# Supplementary Note: Sequential Mutation of a Nanobody Against an SRPBCC Domain Protein

The target is an SRPBCC domain-containing protein from Micrococcales; the sequence shown may be one domain of it. Proteins of this fold typically enclose a hydrophobic cavity. The binder is a nanobody. All structures and binding outcomes below are computed, not measured.

Target sequence: MISMPVTGSTRVEDGVGIVTVTTECSTSLDDLWEAITAPERLARWFGQIQPKDDDAAMYDASLSTGWSGIIRVDLCEPPRVIRATFVDETEPPTVVSAVLAATGNGSQLTIEERGLPTDDLTVYVAGWHAQVDQLVAGLSGATPIEWRPRWEQLRADYRNRPPVQQ

Starting binder sequence: QVQLVESGGGLVQAGGSLRLSCAASGFSVDYNPFWWYRQAPGKEREWVAAIRYDGGITWYADSVKGRFTISRDNAKNTVYLQMNSLKPEDTAVYYCNVKRRFPITPKEEYWGQGTQVTVSA

Predicted structure:
Amino acid sequence: MISMPVTGSTRVEDGVGIVTVTTECSTSLDDLWEAITAPERLARWFGQIQPKDDDAAMYDASLSTGWSGIIRVDLCEPPRVIRATFVDETEPPTVVSAVLAATGNGSQLTIEERGLPTDDLTVYVAGWHAQVDQLVAGLSGATPIEWRPRWEQLRADYRNRPPVQQ
Amino acid sequence: QVQLVESGGGLVQAGGSLRLSCAASGFSVDYNPFWWYRQAPGKEREWVAAIRYDGGITWYADSVKGRFTISRDNAKNTVYLQMNSLKPEDTAVYYCNVKRRFPITPKEEYWGQGTQVTVSA
Repeated sequence: MISMPVTGSTRVEDGVGIVTVTTECSTSLDDLWEAITAPERLARWFGQIQPKDDDAAMYDASLSTGWSGIIRVDLCEPPRVIRATFVDETEPPTVVSAVLAATGNGSQLTIEERGLPTDDLTVYVAGWHAQVDQLVAGLSGATPIEWRPRWEQLRADYRNRPPVQQ
Repeated sequence: QVQLVESGGGLVQAGGSLRLSCAASGFSVDYNPFWWYRQAPGKEREWVAAIRYDGGITWYADSVKGRFTISRDNAKNTVYLQMNSLKPEDTAVYYCNVKRRFPITPKEEYWGQGTQVTVSA
């Protein structure tokens, strides 16, 4: 009896890793958009995001996972699409997209990160799954989920999936 | 499981050369940054060289600049440290290191066991 409000998948394209997570939310499209784009809302589940001086598309980020770097917004089409590049000095940059859609009783969020190393994508899909669980808990006013134990369980779950033809 | 194994150390006369190897398994050296560190007896571990994930930029500590070169060979899944014009001060255990952190993941960090380099006067 396991509810699956968040689903995740992994793939490799052009030699880089891609992970995708999708969830349904009971909140409106506009509220979900606010939750994933407004700095004060992001601070509740994602991290501290501050505009950089002199560039409206660039942000300093200190994420709840401990990652720090630059976020560059590449595309923003409210309330449905945002795409951003996450930049580190030594690591590959990755591109994160969020796509939102209205549903009959709420909204749907799909997050994709691409540009990842391919040796173990379960690390990254479990990371986004655990992070989205934080978002969903916050939207419903539920007790925050401890990220690290959740991530460990999810990584084990993704590693144990049966092989499937795609 | 990730492993880094250094080799190529040994005893060399001052002015000589050595090439250290760091063989990686459990992940690719391509698309990941790498570091070399060293630790002399009684001293703290110090950074020596680094190579960016794409191999396009390399960095060096001032004490080795112009003498040491970090590189990689993707086909052999190996990172190298070419050490030229060696000095007694370069005597240390040399360690290969990889650190990975992406936005929504725990930090990953791995070290090799080290290889001894001894430079005689």

Residues are numbered sequentially along each chain. The target site combines an acidic, proline-containing loop (Asp88 to Pro93), a second loop (Pro117 to Asp119), strand residues such as Leu63, Trp67 and Phe86, and two helical stretches, one around Tyr124 and Trp128, the other around Trp147 and Trp151. In the starting model, CDR1 and CDR2 of the binder cover the loops. CDR3 supplies most of the remaining contacts: Arg100 pairs with target Asp119, Pro103 lies against Trp67 and Phe86, Ile104 sits near Trp128, and Pro106 rests on Trp147 and Trp151.

Each candidate carries its mutations on the parent, meaning the best design so far.

## Candidate 1: R101K and P103L

Binding of this binder to the target, given R101K and P103L in CDR3, is predicted to drop, and the parent is kept. In the parent, Arg101 hydrogen-bonds to the backbone of target Gly66 and touches Trp67, while Pro103 contacts Trp67 and Phe86 and makes a backbone hydrogen bond to Thr65. The candidate's modelled placement is too uncertain to show what replaces these contacts, so the cause stays open.

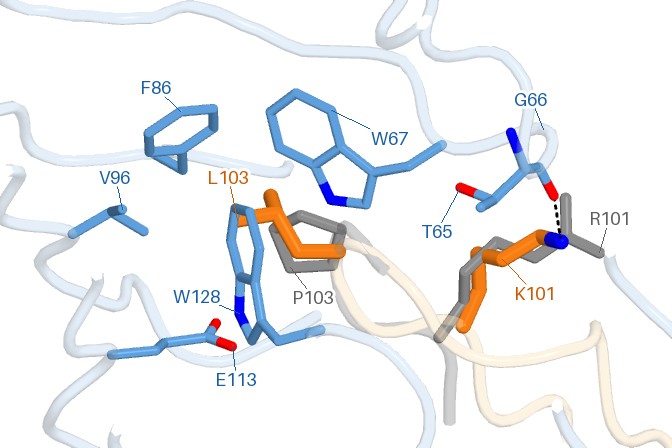
R101K and P103L near target residues Thr65, Gly66, Trp67 and Phe86, with the old side chains in gray, the new ones in orange and the target's residues in blue. Only one of the repeated predictions is pictured each time, with dashes for its possible hydrogen bonds; the description keeps to bonds found in a majority of the models.

## Candidate 2: F27M, N32Y, R101K and F102S

For the F27M, N32Y, R101K and F102S variant, the interface with the target is predicted to bind better, and this design becomes the parent. In CDR3, Lys101 exchanges the Gly66 and Trp67 contacts for a salt bridge with target Asp88, a natural pairing of opposite charges that may contribute. Ser102 keeps only Tyr124 from the broader nonpolar contacts of Phe102. In CDR1, Tyr32 now rests on Pro117, whereas residue 27 stays at the margin near Asp119. The four effects cannot be separated.

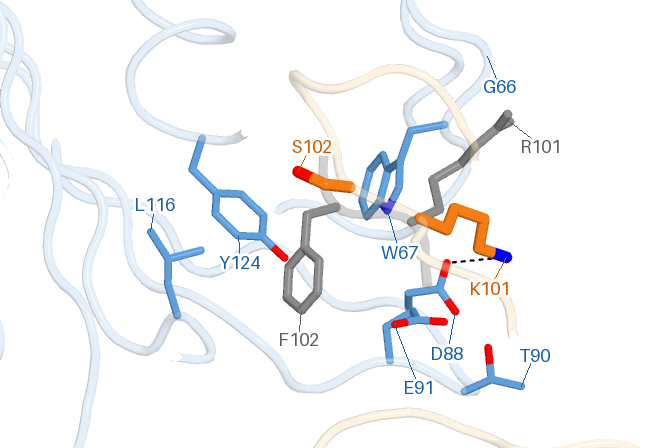
R101K and F102S near target residues Asp88, Glu91, Leu116 and Tyr124.

## Candidate 3: Y32F, Y53L, S102Y and I104N

Together, Y32F, Y53L, S102Y and I104N are a large predicted loss for binding, so the parent stands. The parent's Tyr32 (CDR1) touches target Pro117, Tyr53 (CDR2) covers Thr90 to Pro93, Ser102 meets Tyr124, and Ile104 packs among Tyr124, Gly127, Trp128 and Gln131. The new contacts are not resolved. One likely contributor is I104N, which puts a polar amide where a nonpolar side chain had faced Trp128.

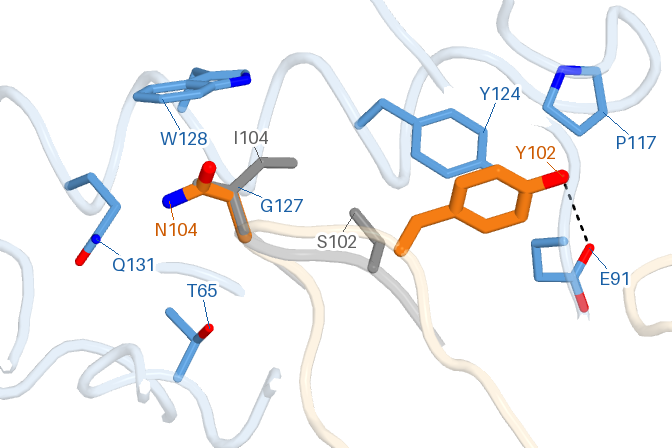
S102Y and I104N near target residues Tyr124, Gly127, Trp128 and Gln131.

## Candidate 4: S28K, K99L and P106N

The binder bearing S28K, K99L and P106N is predicted to engage the target far less tightly than the parent does, and it is set aside. Ser28 in CDR1 hydrogen-bonds to target Asp119, Lys99 in CDR3 lies at the edge near Glu91, and Pro106 packs on Trp147, Arg148 and Trp151. No reliable placement is available for the new side chains. Polar Asn106 is probably a poorer partner for the two tryptophans than proline, though the other mutations may matter as well.

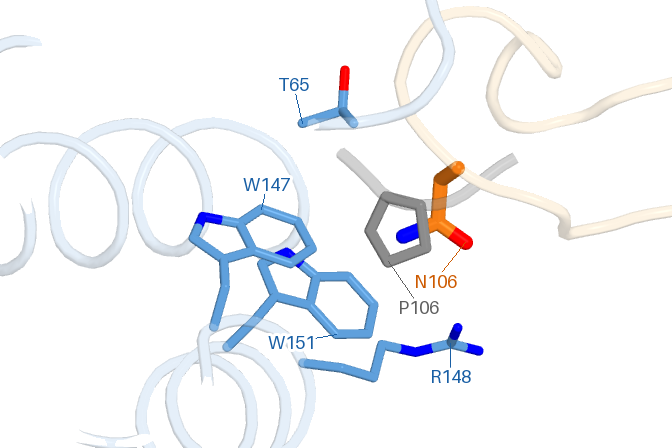
P106N, laid onto the earlier design's pose, near target residues Trp147, Arg148 and Trp151.

## Candidate 5: G26K, Y32E, S102G and P106R

Relative to the parent, G26K, Y32E, S102G and P106R are predicted to make the interaction with the target much weaker, and the parent is retained. Gly26 sits at the fringe of CDR1 near target Asp119, Tyr32 covers Pro117, Ser102 touches Tyr124, and Pro106 lies on the Trp147 and Trp151 surface. The model leaves the replacement contacts undefined. P106R brings a positive charge towards target Arg148, and that repulsion could be part of the loss.

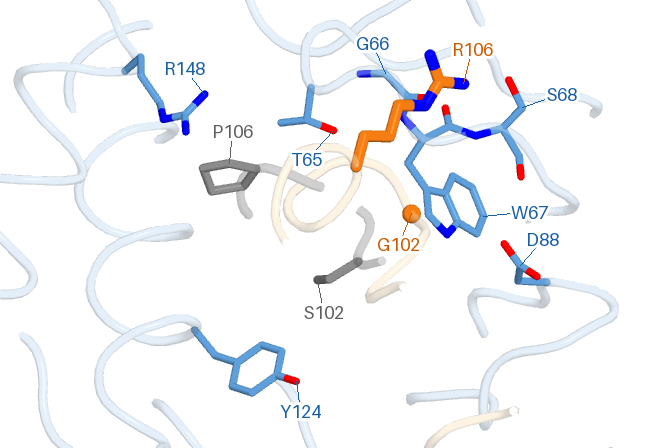
S102G and P106R, laid onto the earlier design's pose, near target residues Tyr124 and Arg148.

## Candidate 6: P103L and I104L

Computationally, the binder carrying P103L and I104L binds unfavorably compared with the parent, which remains in place. Leu103 keeps the backbone hydrogen bond to target Thr65 and adds Leu63 and Glu113 to its Trp67 and Phe86 contacts. Leu104 gives up Tyr124 but reaches Phe46 and Thr65 while still touching Trp128. Nonpolar character is preserved at both CDR3 positions, and the listed contacts do not explain the decline.

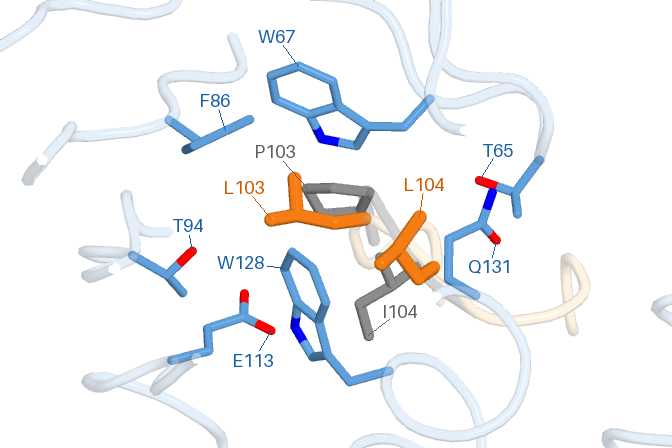
P103L and I104L near target residues Trp67, Phe86, Glu113 and Trp128.

## Candidate 7: Y53F and T105Y

Binding of this binder to the target, given Y53F and T105Y, is predicted to drop sharply, so neither mutation is carried forward. Tyr53 in CDR2 lies along target residues Thr90 to Pro93, and Thr105 in CDR3 contacts Val123 and Tyr124. Y53F removes only a hydroxyl, while T105Y adds a large aromatic ring. The candidate's own contacts are unresolved, and the parent's offer no clear reason for so large an effect.

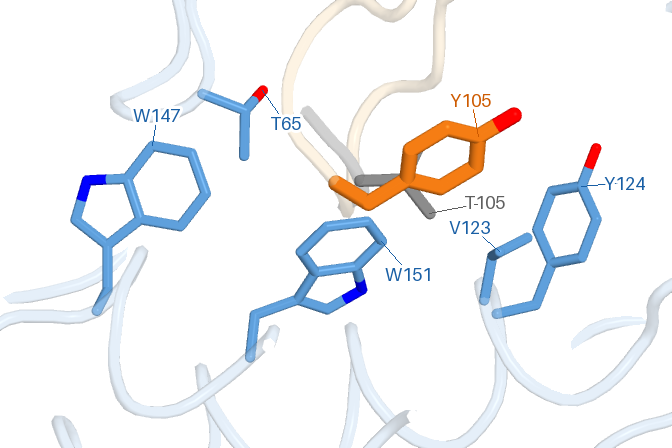
T105Y near target residues Val123, Tyr124, Trp147 and Trp151.

## Candidate 8: S28G, Y31F, K101V and T105V

For the S28G, Y31F, K101V and T105V variant, the interface with the target is predicted to bind far worse, and the parent is unchanged. Three of the replaced side chains make polar contacts: Ser28 with target Asp119, Tyr31 with the backbone of Gly15, and Lys101 with Asp88. Thr105 packs on Val123 and Tyr124. The new arrangement is not reliably modelled. Because valine carries no charge, losing the Asp88 salt bridge is a plausible contributor.

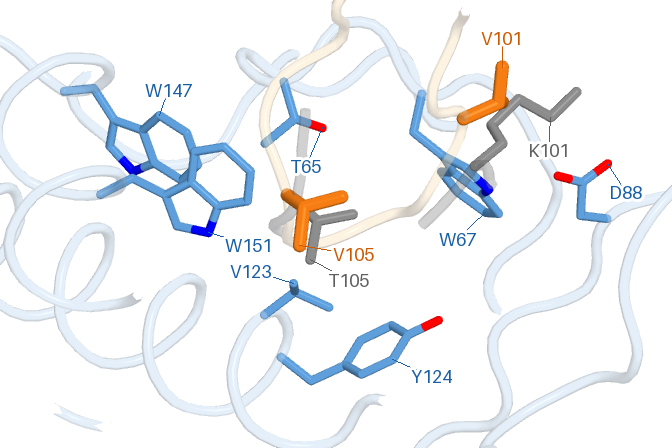
K101V and T105V near target residues Asp88, Val123 and Tyr124.

## Candidate 9: Y53L and P106D

The pair Y53L and P106D is a large predicted loss for binding, and the parent continues. In CDR2, leucine replaces the aromatic ring that Tyr53 lays against target Glu91, Pro92 and Pro93. In CDR3, aspartate replaces the proline on Trp147 and Trp151. The resulting contacts are uncertain. A charged group probably suits that tryptophan surface poorly, even with Arg148 nearby, but Y53L may share the blame.

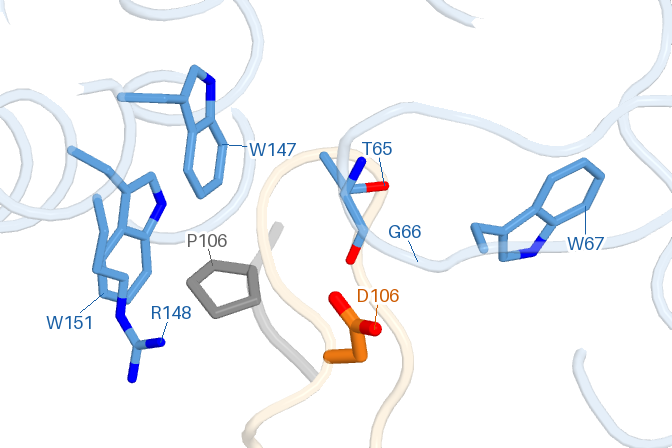
P106D, laid onto the earlier design's pose, near target residues Trp147, Arg148 and Trp151.

## Candidate 10: Y31W and P33F

The binder bearing Y31W and P33F is predicted to engage the target about as tightly as the parent does, and the parent is kept. In CDR1, Trp31 gives up the hydrogen bond to the backbone of target Gly15 but packs on Val16, Pro92, Leu116 and Pro117. Phe33 retains Thr90 and loses Glu91, while the unchanged Tyr32 gains a hydrogen bond to Asp119. The nonpolar gains may offset the polar loss.

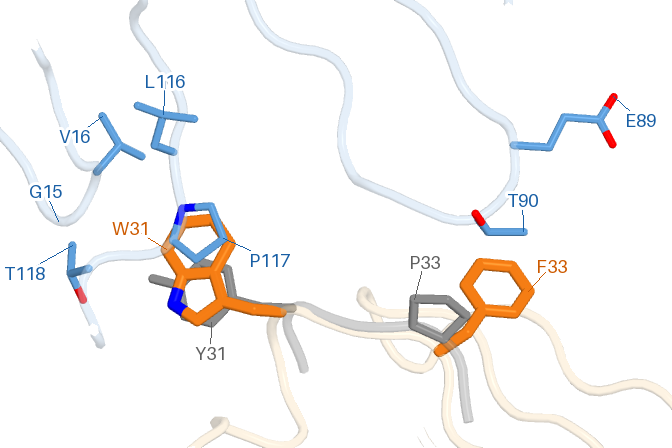
Y31W and P33F near target residues Val16, Thr90, Leu116 and Pro117.

## Candidate 11: G26E, S28A, K101R and I104Y

Relative to the parent, G26E, S28A, K101R and I104Y are predicted to make the interaction with the target much weaker, and none is adopted. Gly26 and Ser28 lie near target Asp119 in CDR1; in CDR3, Lys101 pairs with Asp88 and Ile104 packs around Trp128. The replacements have no dependable modelled contacts. G26E places a negative charge near Asp119, where repulsion is a possible factor, but the four mutations cannot be disentangled.

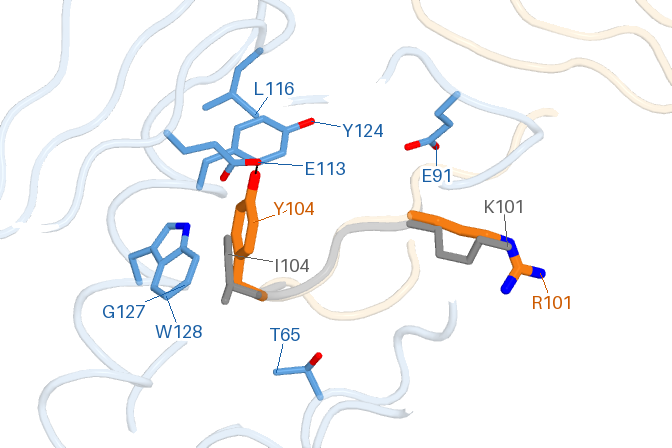
K101R and I104Y near target residues Glu91, Tyr124, Gly127 and Trp128.

## Candidate 12: G26H, W59Y and P106W

Computationally, the binder carrying G26H, W59Y and P106W binds comparably to the parent, which stays in place. Trp106 in CDR3 keeps all the contacts of Pro106 with target Trp147, Arg148 and Trp151, as might be expected of a large aromatic side chain on an aromatic surface. His26 remains peripheral near Asp119. Tyr59 in CDR2 loses the already marginal contact of Trp59 with Glu89 and Thr90. Elsewhere, Tyr31 exchanges its Gly15 hydrogen bond for packing on Pro92.

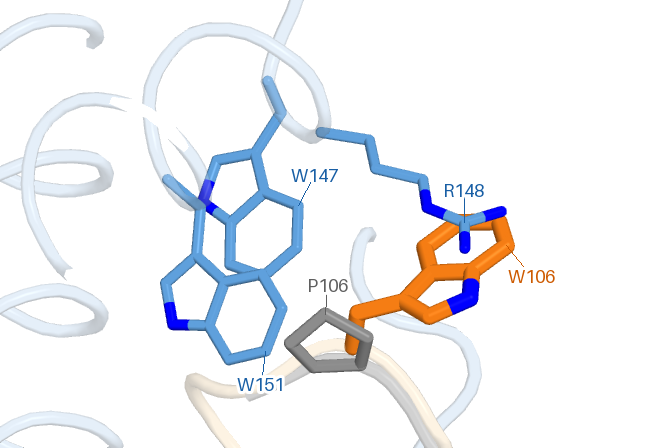
P106W near target residues Trp147, Arg148 and Trp151.

## Candidate 13: S102V and P103A

Binding of this binder to the target, given S102V and P103A in CDR3, is predicted to drop sharply, and the parent is retained. Yet Val102 still touches target Tyr124 and adds a backbone hydrogen bond to Glu91, while Ala103 preserves the contacts of Pro103 with Thr65, Trp67 and Phe86. Ser28 loses one of its hydrogen bonds to Asp119. That seems too little to account for a large loss, which the contacts leave unexplained.

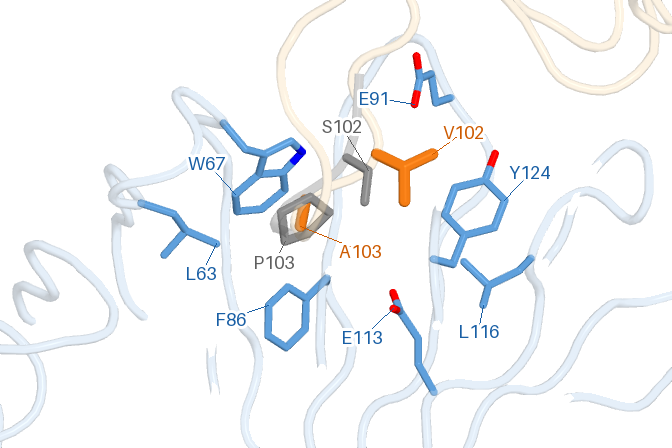
S102V and P103A near target residues Trp67, Phe86, Glu91 and Tyr124.

## Candidate 14: Y32M, S102L and T105W

For the Y32M, S102L and T105W variant, the interface with the target is predicted to bind far worse, and the parent remains. Met32 still covers Pro117, and Leu102 adds Pro92 and Pro117 to Tyr124. Trp105 spreads across Tyr124, Trp128 and Trp147 and hydrogen-bonds to Glu113. However, the binder shifts on the target, and Ser28 and Tyr31 lose their hydrogen bonds to Asp119 and Gly15. The bulk of Trp105 may help drive that shift.

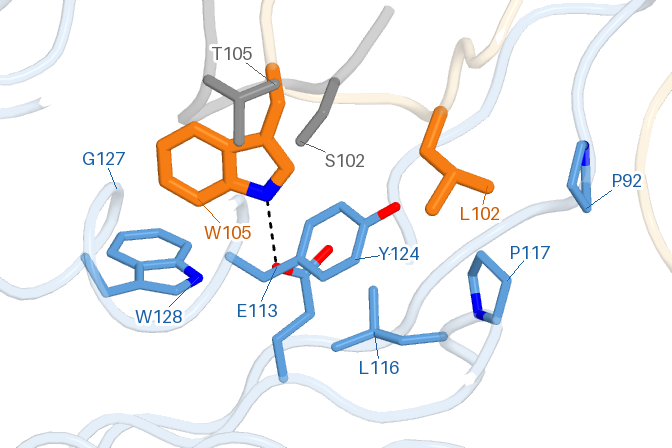
S102L and T105W near target residues Pro92, Pro117, Tyr124 and Trp128.

## Candidate 15: S28T, Y31F and P103L

Together, S28T, Y31F and P103L are a predicted gain for binding, and all three pass into the new parent. In CDR1, Phe31 gives up the hydrogen bond to the backbone of target Gly15 but packs on Val16, Pro92, Leu116 and Pro117, a largely nonpolar patch that plausibly suits it. Thr28 loses the hydrogen bonds of Ser28 to Asp119. In CDR3, Leu103 keeps the Thr65 backbone bond and adds Leu63 and Glu113. Individual contributions remain unknown.

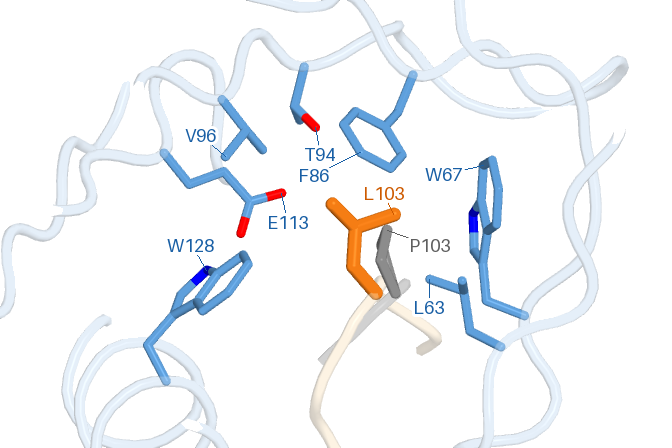
P103L near target residues Leu63, Trp67, Phe86 and Glu113.

## Candidate 16: T28H, L103Y and T105L

The binder bearing T28H, L103Y and T105L is predicted to engage the target far less tightly than the parent does, so the parent stands. On paper the contacts grow: His28 packs on target Asp119 and gains a backbone hydrogen bond to it, Tyr103 keeps the contacts of Leu103 and adds hydrogen bonds to Thr94 and Glu113, and Leu105 adds Trp151 to Val123 and Tyr124. These contacts do not explain the result; a fuller list need not mean better predicted binding.

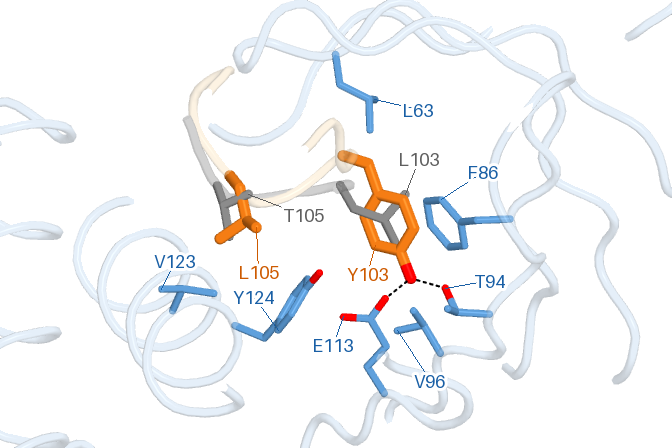
L103Y and T105L near target residues Thr94, Glu113, Val123 and Tyr124.

## Candidate 17: P33A and L103P

Relative to the parent, P33A and L103P are predicted to make the interaction with the target stronger, and both are adopted. Ala33 in CDR1 keeps its contact with target Thr90 and exchanges packing on Glu91 for a backbone hydrogen bond to it. Pro103 gives up Leu63 and Glu113 but retains Thr65, Trp67 and Phe86. Thr28 also gains a hydrogen bond to Thr118. The new Glu91 bond may help, although the two mutations are not tested separately.

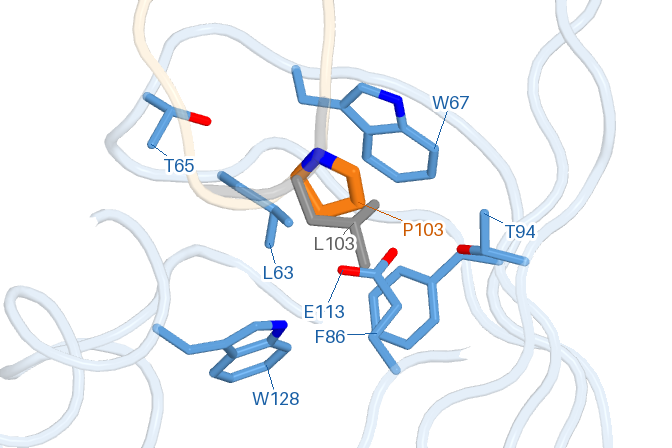
L103P near target residues Leu63, Trp67, Phe86 and Glu113.

## Final design and what the target wants

Candidate 17 is the overall best, predicted to bind far better than the starting design, with moderate confidence in its modelled interface.

Final binder sequence: QVQLVESGGGLVQAGGSLRLSCAASGMTVDFYAFWWYRQAPGKEREWVAAIRYDGGITWYADSVKGRFTISRDNAKNTVYLQMNSLKPEDTAVYYCNVKRKSPITPKEEYWGQGTQVTVSA

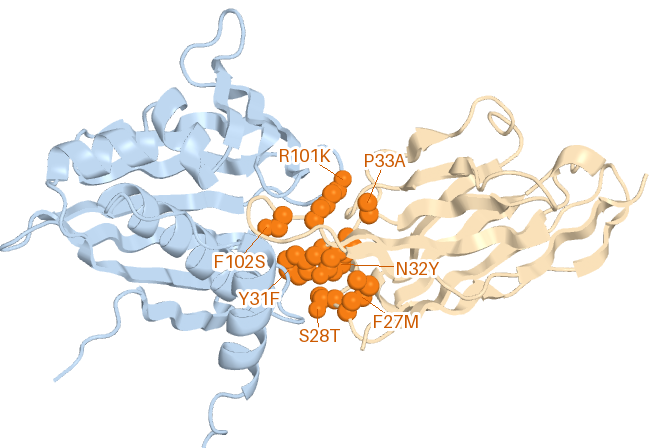
The whole final complex, with the target in pale blue, the binder in pale orange and the side chains that differ from the start as orange spheres.

The predictions favor a nanobody whose CDR3 carries much of the interface. At binder position 106, the target's Trp147 and Trp151 surface appears to want a nonpolar or aromatic side chain: proline serves throughout and tryptophan is tolerated, while asparagine, arginine and aspartate appear only in candidates with large losses. Position 104 favors isoleucine beside target Trp128; leucine, asparagine and tyrosine all accompany losses. At 103, proline is the safest choice, since leucine gives mixed results and alanine and tyrosine occur in poor candidates.

Lysine at 101 suits target Asp88, and Arg100 pairs with Asp119 in the final model. Serine at 102 and threonine at 105 are best left alone, as every later replacement coincides with a large loss, for reasons the contacts do not settle. The same caution covers Tyr53 in CDR2, against the Glu91 and Pro92 loop.

In CDR1, position 31 favors an aromatic side chain on the patch formed by target Val16, Pro92, Leu116 and Pro117. Tyrosine at 32 and a small alanine at 33 belong to the best design, and threonine at 28 fits beside Thr118. Most of these mutations were tested in groups, so the lessons are tendencies rather than isolated effects. What the predictions advise against is polar or charged groups on the tryptophan surface, loss of the positive charge facing Asp88, and trust in added contacts alone.